# Substitutions at the interface of a nanobody and an RHS repeat protein

The target is an RHS repeat protein from Deinococcus, possibly a single domain of it, and the binder is a nanobody (VHH).

Target sequence: MGGLRVCERGDTTYLLDRSGRVRSLTYARLVPDNRLWVRQSYDRAGRLTGLSVNWSGFAGRLLDVRGSFDARGRLVKETGFRARGVTTPLGSYLRAVPRGLTC

Starting design: EVKLVESGGGLVQPGGSLRLSCAASGRIVFFAWMGWYRQTPGKQRDLVAGIDFDGLTYYGDSVKGRFTISRDNTKNTVYLQMNSLKPEDTAVYYCAARALRLGETTTTRYWGQGTQVTVSS

Predicted starting complex, target first:
Amino acid sequence: MGGLRVCERGDTTYLLDRSGRVRSLTYARLVPDNRLWVRQSYDRAGRLTGLSVNWSGFAGRLLDVRGSFDARGRLVKETGFRARGVTTPLGSYLRAVPRGLTC
Amino acid sequence: EVKLVESGGGLVQPGGSLRLSCAASGRIVFFAWMGWYRQTPGKQRDLVAGIDFDGLTYYGDSVKGRFTISRDNTKNTVYLQMNSLKPEDTAVYYCAARALRLGETTTTRYWGQGTQVTVSS
């Protein structure tokens, strides 16, 4: 985790390694009754390895889950909490890493 | 309205330890990321350590293995445990946070006022 630098663009925060590859992508939203926080994690080869989603509403947690991805980019494990009736697939929270990030 | 208040700096001998704290406050604010930077005269602020909302930590190369960052989300407080301190760690340490206020779509970076850490025999 050494040598990382922070890059902000729009509503998204990126952690870049020394070679400029994205190691983490984080975004969030805050509205009166609702808070969403999402982090995408990448290995040194630039492959997506993990996704963390934290979503809270007025009555408490809606989603507090972590997903793991294999080398082909497939979600292979999901752990944590889903409130009853919350069926949103974890993949729907993924954002693409833009080409040519400048900081 | 958003405030970061550092504490715990001071003078310590090489090999010693210090624990920095930073309390963040604000109305209807989500602190998505918290961390520490440090600065020596004539140089830019360097990232020392950071921690995101769900506890993922990261460190500057020169402090890895010696410093530990943690946060208490119920208190919006971040801590930096600094062990095995060296004269090269002498700097002003700034608490930093990225926070989203109600209605905002982009996080804003906030800074504390800084706390001096001096490592000297």

Residues are numbered sequentially along each chain, without an antibody numbering scheme. All structures and outcomes are computed, so gains and losses describe predicted interface quality, untested by experiment.

The starting design lies across the target's strands. Phe30 of CDR1 and Asp52, Phe53 and Asp54 of CDR2 gather around target Trp37, and both aspartates pair with target Arg39. In CDR3, Arg98 pairs with target Glu8, while Leu100 and Leu102 follow the target from Ala28 to Pro32. Framework Asp61 adds a salt bridge to target Arg18.

Each step is compared with its parent, the best design so far.

## Step 1: T107V

Binder Thr107, in CDR3, only grazes target Glu8 and Thr13. Valine brings a large predicted loss. The variant has no reliable pose, and threonine's faint contacts do not explain why.

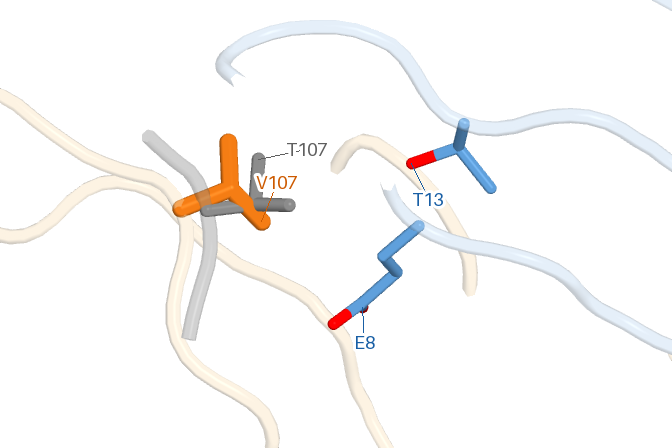
T107V laid onto the parent's pose, with the old side chain gray, the new one orange, and target Glu8 and Thr13 blue. Here and below, any dashes link polar atoms that lie close in one sampled model; the text goes by what most predictions agree on, which may be fewer bonds.

## Step 2: D52I

In CDR2, Asp52 rests against target Trp37 and forms a salt bridge with target Arg39. The substitution is a predicted loss. No dependable binding mode emerges, perhaps because a branched hydrocarbon is a poor neighbour for the charged arginine.

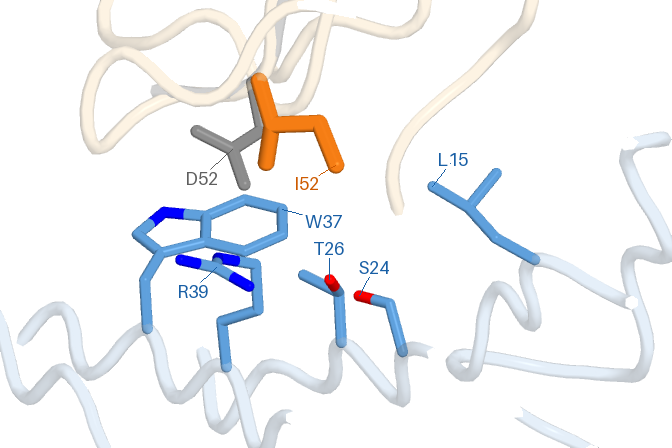
D52I near target Thr26, Trp37 and Arg39.

## Step 3: D54L

Binder Asp54 also meets target Trp37 and pairs with Arg39, and it hydrogen-bonds to target Ser52. With leucine, the predicted loss is large. The binder cannot be placed confidently, probably because leucine, though similar in shape, can make neither polar interaction.

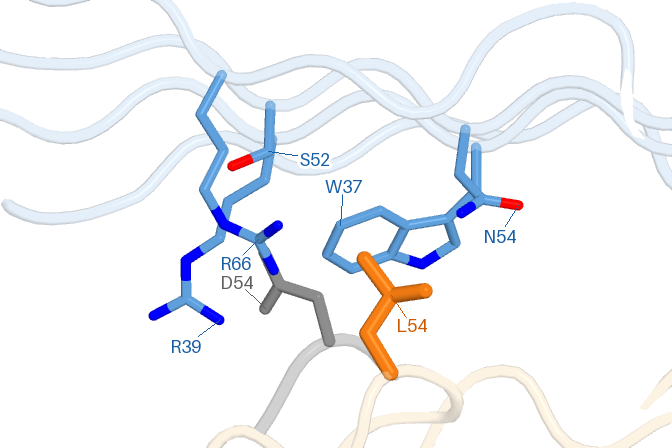
D54L among target Trp37, Arg39 and Ser52.

## Step 4: L100W

Leu100 of CDR3 lies along target Ala28, Arg29 and Leu30. A large predicted loss follows the change to tryptophan. The pose becomes uncertain, suggesting that the rigid indole is too bulky for this stretch of strand.

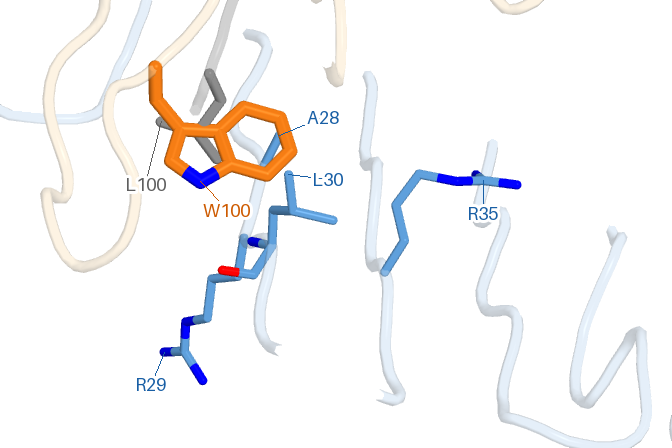
L100W overlaid on the parent's pose beside target Ala28, Arg29 and Leu30.

## Step 5: A32V+D54K

Ala32 of CDR1 brushes target Trp37, while Asp54 of CDR2 engages target Trp37, Arg39 and Ser52. Together the substitutions give a large predicted loss, with no convincing pose. Lysine may repel Arg39, although its effect cannot be separated from the valine's.

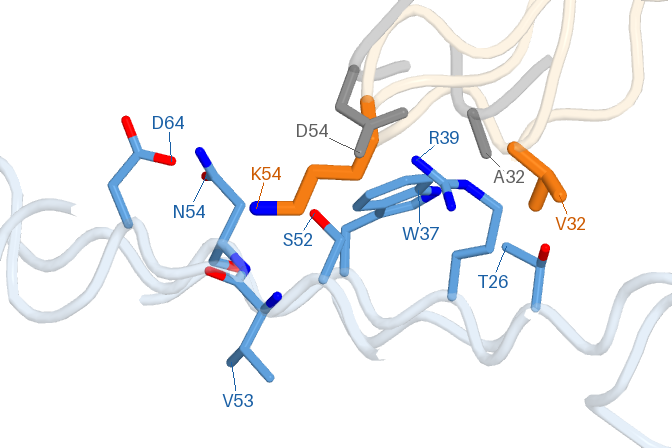
A32V+D54K laid onto the parent's pose near target Trp37, Arg39 and Ser52.

## Step 6: R98H

In CDR3, Arg98 lies against target Glu8 in a salt bridge. Histidine produces a large predicted loss. Its contacts cannot be assigned, but a shorter, mostly neutral side chain is unlikely to sustain that pairing.

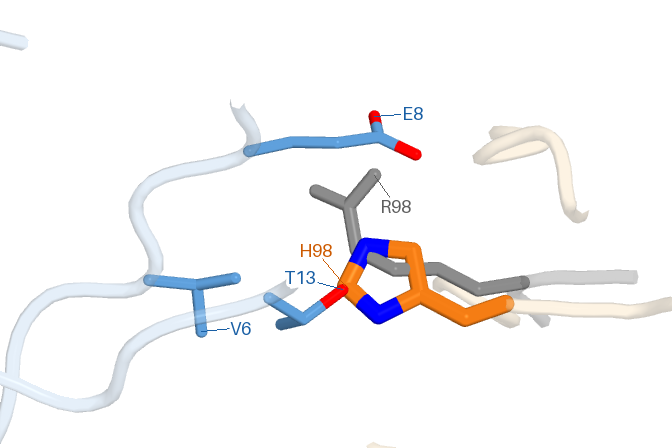
R98H with target Val6, Glu8 and Thr13.

## Step 7: F53S

The ring of Phe53, in CDR2, contacts target Arg35, Trp37 and Asn54. The predicted loss with serine is large. No trustworthy pose remains, plausibly because so small a residue leaves that surface uncovered.

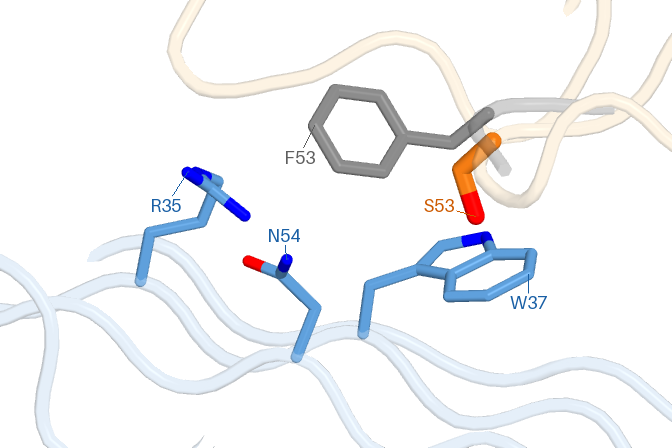
F53S overlaid on the parent's pose by target Arg35, Trp37 and Asn54.

## Step 8: L56A

Leu56 of CDR2 sits against target Met1 and Arg39. Trimming it to alanine yields a large predicted gain, and this variant replaces the starting design as parent.

Ala56 still touches Arg39 but releases Met1. Binder Asp52 trades its salt bridge with Arg39 for packing, and binder Arg98 reaches target Val6. The smaller side chain may let CDR2 settle more comfortably around Arg39.

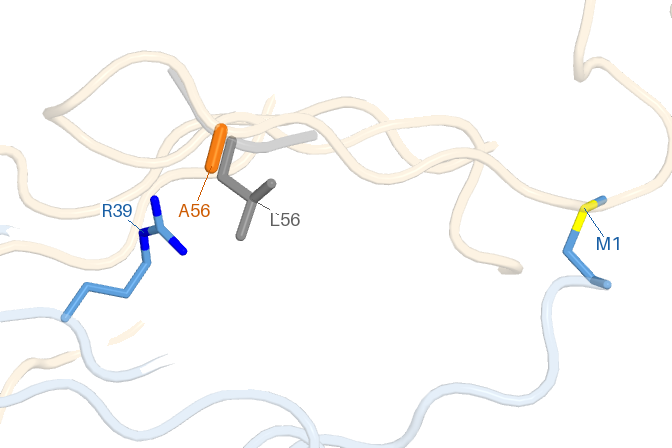
L56A beside target Met1 and Arg39.

## Step 9: D52L

Binder Asp52 now nestles against target Trp37 and Arg39 without the salt bridge. Leucine causes a large predicted loss. As with isoleucine, the pose is unresolved, which suggests that this site prefers a compact polar group.

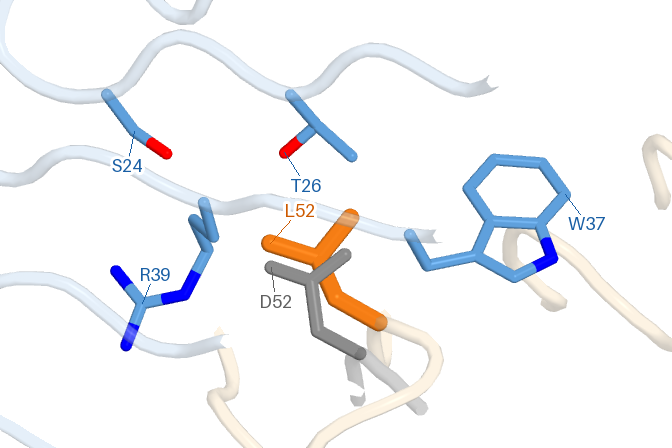
D52L near target Ser24, Thr26, Trp37 and Arg39.

## Step 10: L102E

Leu102 of CDR3 covers target Leu30, Val31 and Pro32. Introducing glutamate results in a predicted loss.

Glu102 makes no lasting contact, probably because a carboxylate prefers water to this nonpolar patch. Among other changes, binder Asp52 regains its salt bridge to target Arg39, while binder Asp54 loses a backbone hydrogen bond to target Arg66.

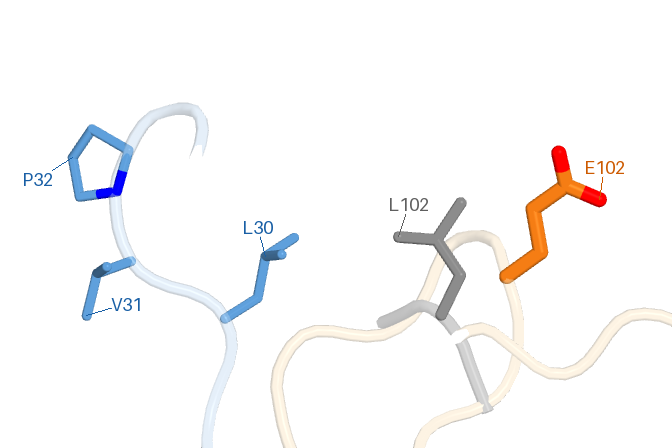
L102E with target Leu30, Val31 and Pro32.

## Step 11: F30Y

In CDR1, Phe30 fits against target Ala28, Arg35 and Trp37. Tyrosine leads to a large predicted loss. The complex has no well-defined arrangement, and the added hydroxyl may lack either room or a hydrogen-bond partner.

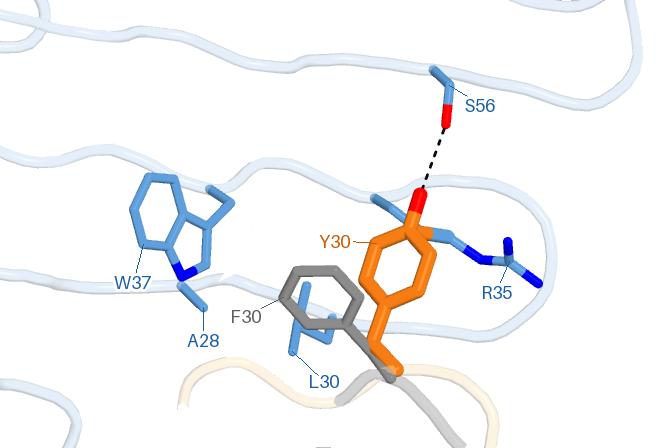
F30Y among target Ala28, Arg35 and Trp37.

## Step 12: F53L

In this parent, binder Phe53 touches target Trp37 and Asn54. The outcome with leucine is a large predicted loss. Placement is unreliable, so hydrophobic character alone seems unable to replace the flat ring.

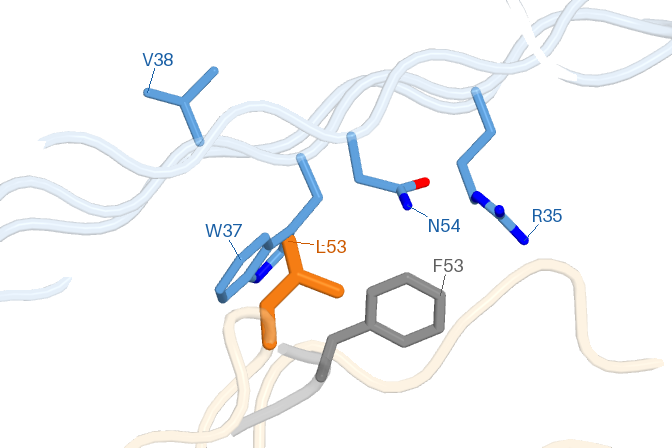
F53L laid onto the parent's pose beside target Arg35, Trp37 and Asn54.

## Step 13: W33L

Trp33 of CDR1 has no persistent contact with the target. Leucine gives a predicted gain and joins L56A in the parent.

Leu33 lightly touches target Val6 and Leu15. Binder Asp54 gains packing against target Ser52, while binder Ala56 and Leu102 lose contact with target Arg39 and Leu30, respectively. With such faint contacts from leucine, the benefit may come from removing bulk.

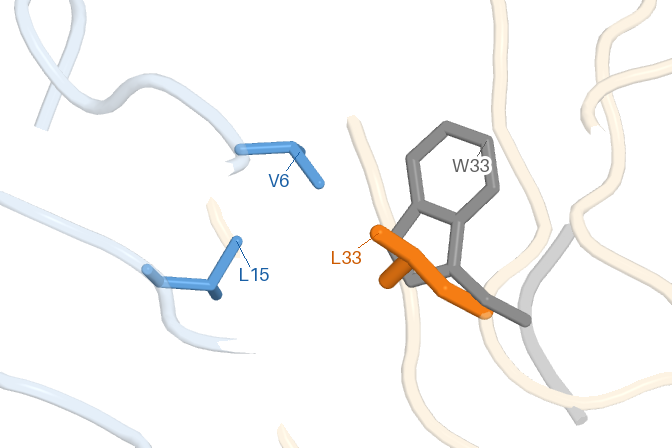
W33L near target Val6 and Leu15.

## Step 14: F53Q

Binder Phe53 here spans target Arg35, Trp37 and Asn54. Glutamine incurs a large predicted loss and leaves the pose in doubt. Taken with serine and leucine, this points to a need for the aromatic ring.

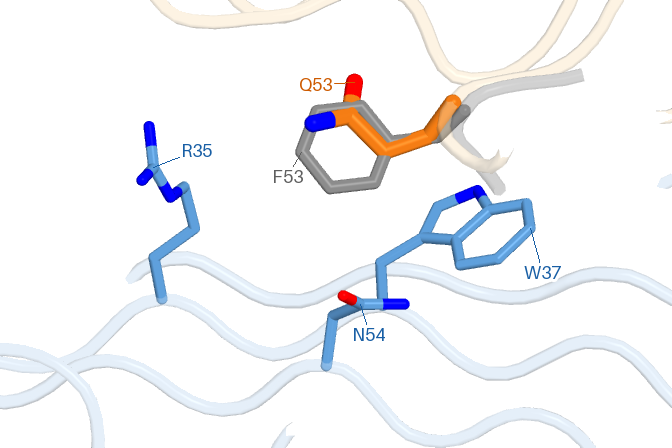
F53Q with target Arg35, Trp37 and Asn54.

## Step 15: D52S

Binder Asp52 leans on target Trp37 and Arg39. Shortening it to serine is a predicted loss.

Ser52 retains only Trp37, and the pose shifts. Framework Tyr37 and Leu47 gain contacts with target Val6 and Leu4, but binder Phe53 slips off target Arg35 and binder Tyr58 off target Leu4. Small size and polarity appear insufficient, and the carboxylate may help position CDR2.

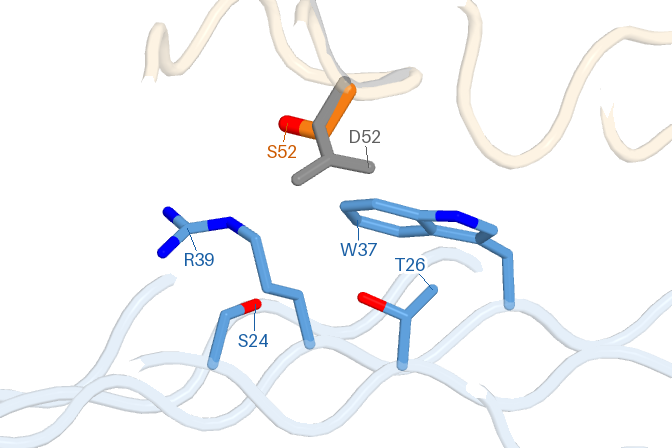
D52S beside target Thr26, Trp37 and Arg39.

## Step 16: I28G+T107V

Ile28 of CDR1 skims target Leu30, and Thr107 of CDR3 now hydrogen-bonds to target Glu8. The pair delivers a predicted gain and is kept.

Gly28 still only skims Leu30. Val107 gives up the Glu8 bond, forms a backbone-to-backbone hydrogen bond with target Gly10 and rests against target Asp11, while binder Thr106 loses its hydrogen bond to Gly10. Binder Phe30, Leu33 and Ala56 gain packing against target Leu30, Val6 and Arg39, respectively.

Glycine may relax CDR1, and valine may suit an extended CDR3 backbone. However, T107V alone gives a large predicted loss in the starting design, so its effect may depend on Gly28 or the changed parent. Neither substitution can take the credit separately.

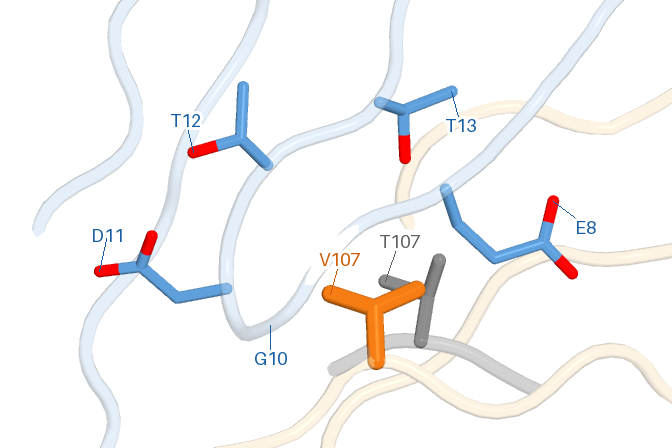
T107V alongside target Glu8, Gly10 and Asp11.

## The resulting design

The best-ranked variant is I28G+W33L+L56A+T107V, a large predicted gain over the start, with a confidently modelled interface.

Its sequence: EVKLVESGGGLVQPGGSLRLSCAASGRGVFFALMGWYRQTPGKQRDLVAGIDFDGATYYGDSVKGRFTISRDNTKNTVYLQMNSLKPEDTAVYYCAARALRLGETTVTRYWGQGTQVTVSS

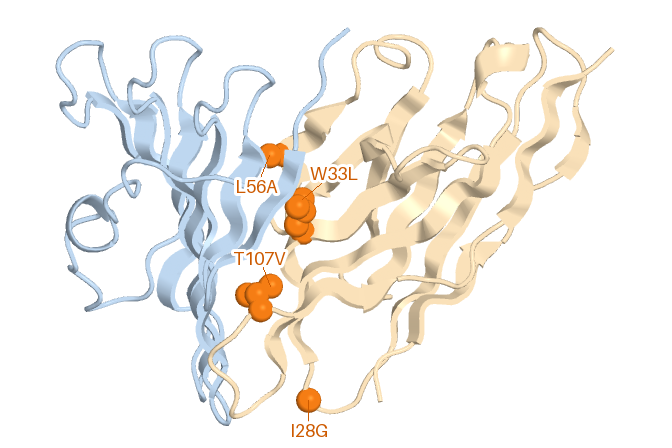
The whole final complex, with the target pale blue, the binder pale orange and the side chains that differ from the start as orange spheres.

## What this target wants from a binder

The predictions favor phenylalanines at binder positions 30 and 53 against target Trp37, and aspartates at 52 and 54 beside target Arg39. In CDR3 they favor arginine at 98, paired with target Glu8, and leucines at 100 and 102 along the target's Ala28 to Pro32 stretch. Binder Asp61 and Arg109 add modelled salt bridges to target Arg18 and Glu8, though neither is varied here.

Beside these anchors, the predictions prefer less bulk: alanine at binder position 56 and leucine at 33. Valine at 107 is favored only in the design that also carries those residues and Gly28.

The changes to avoid in the binder are replacing either CDR2 aspartate, removing the ring at 53, adding a hydroxyl at 30, and placing histidine at 98, tryptophan at 100 or a negative charge at 102.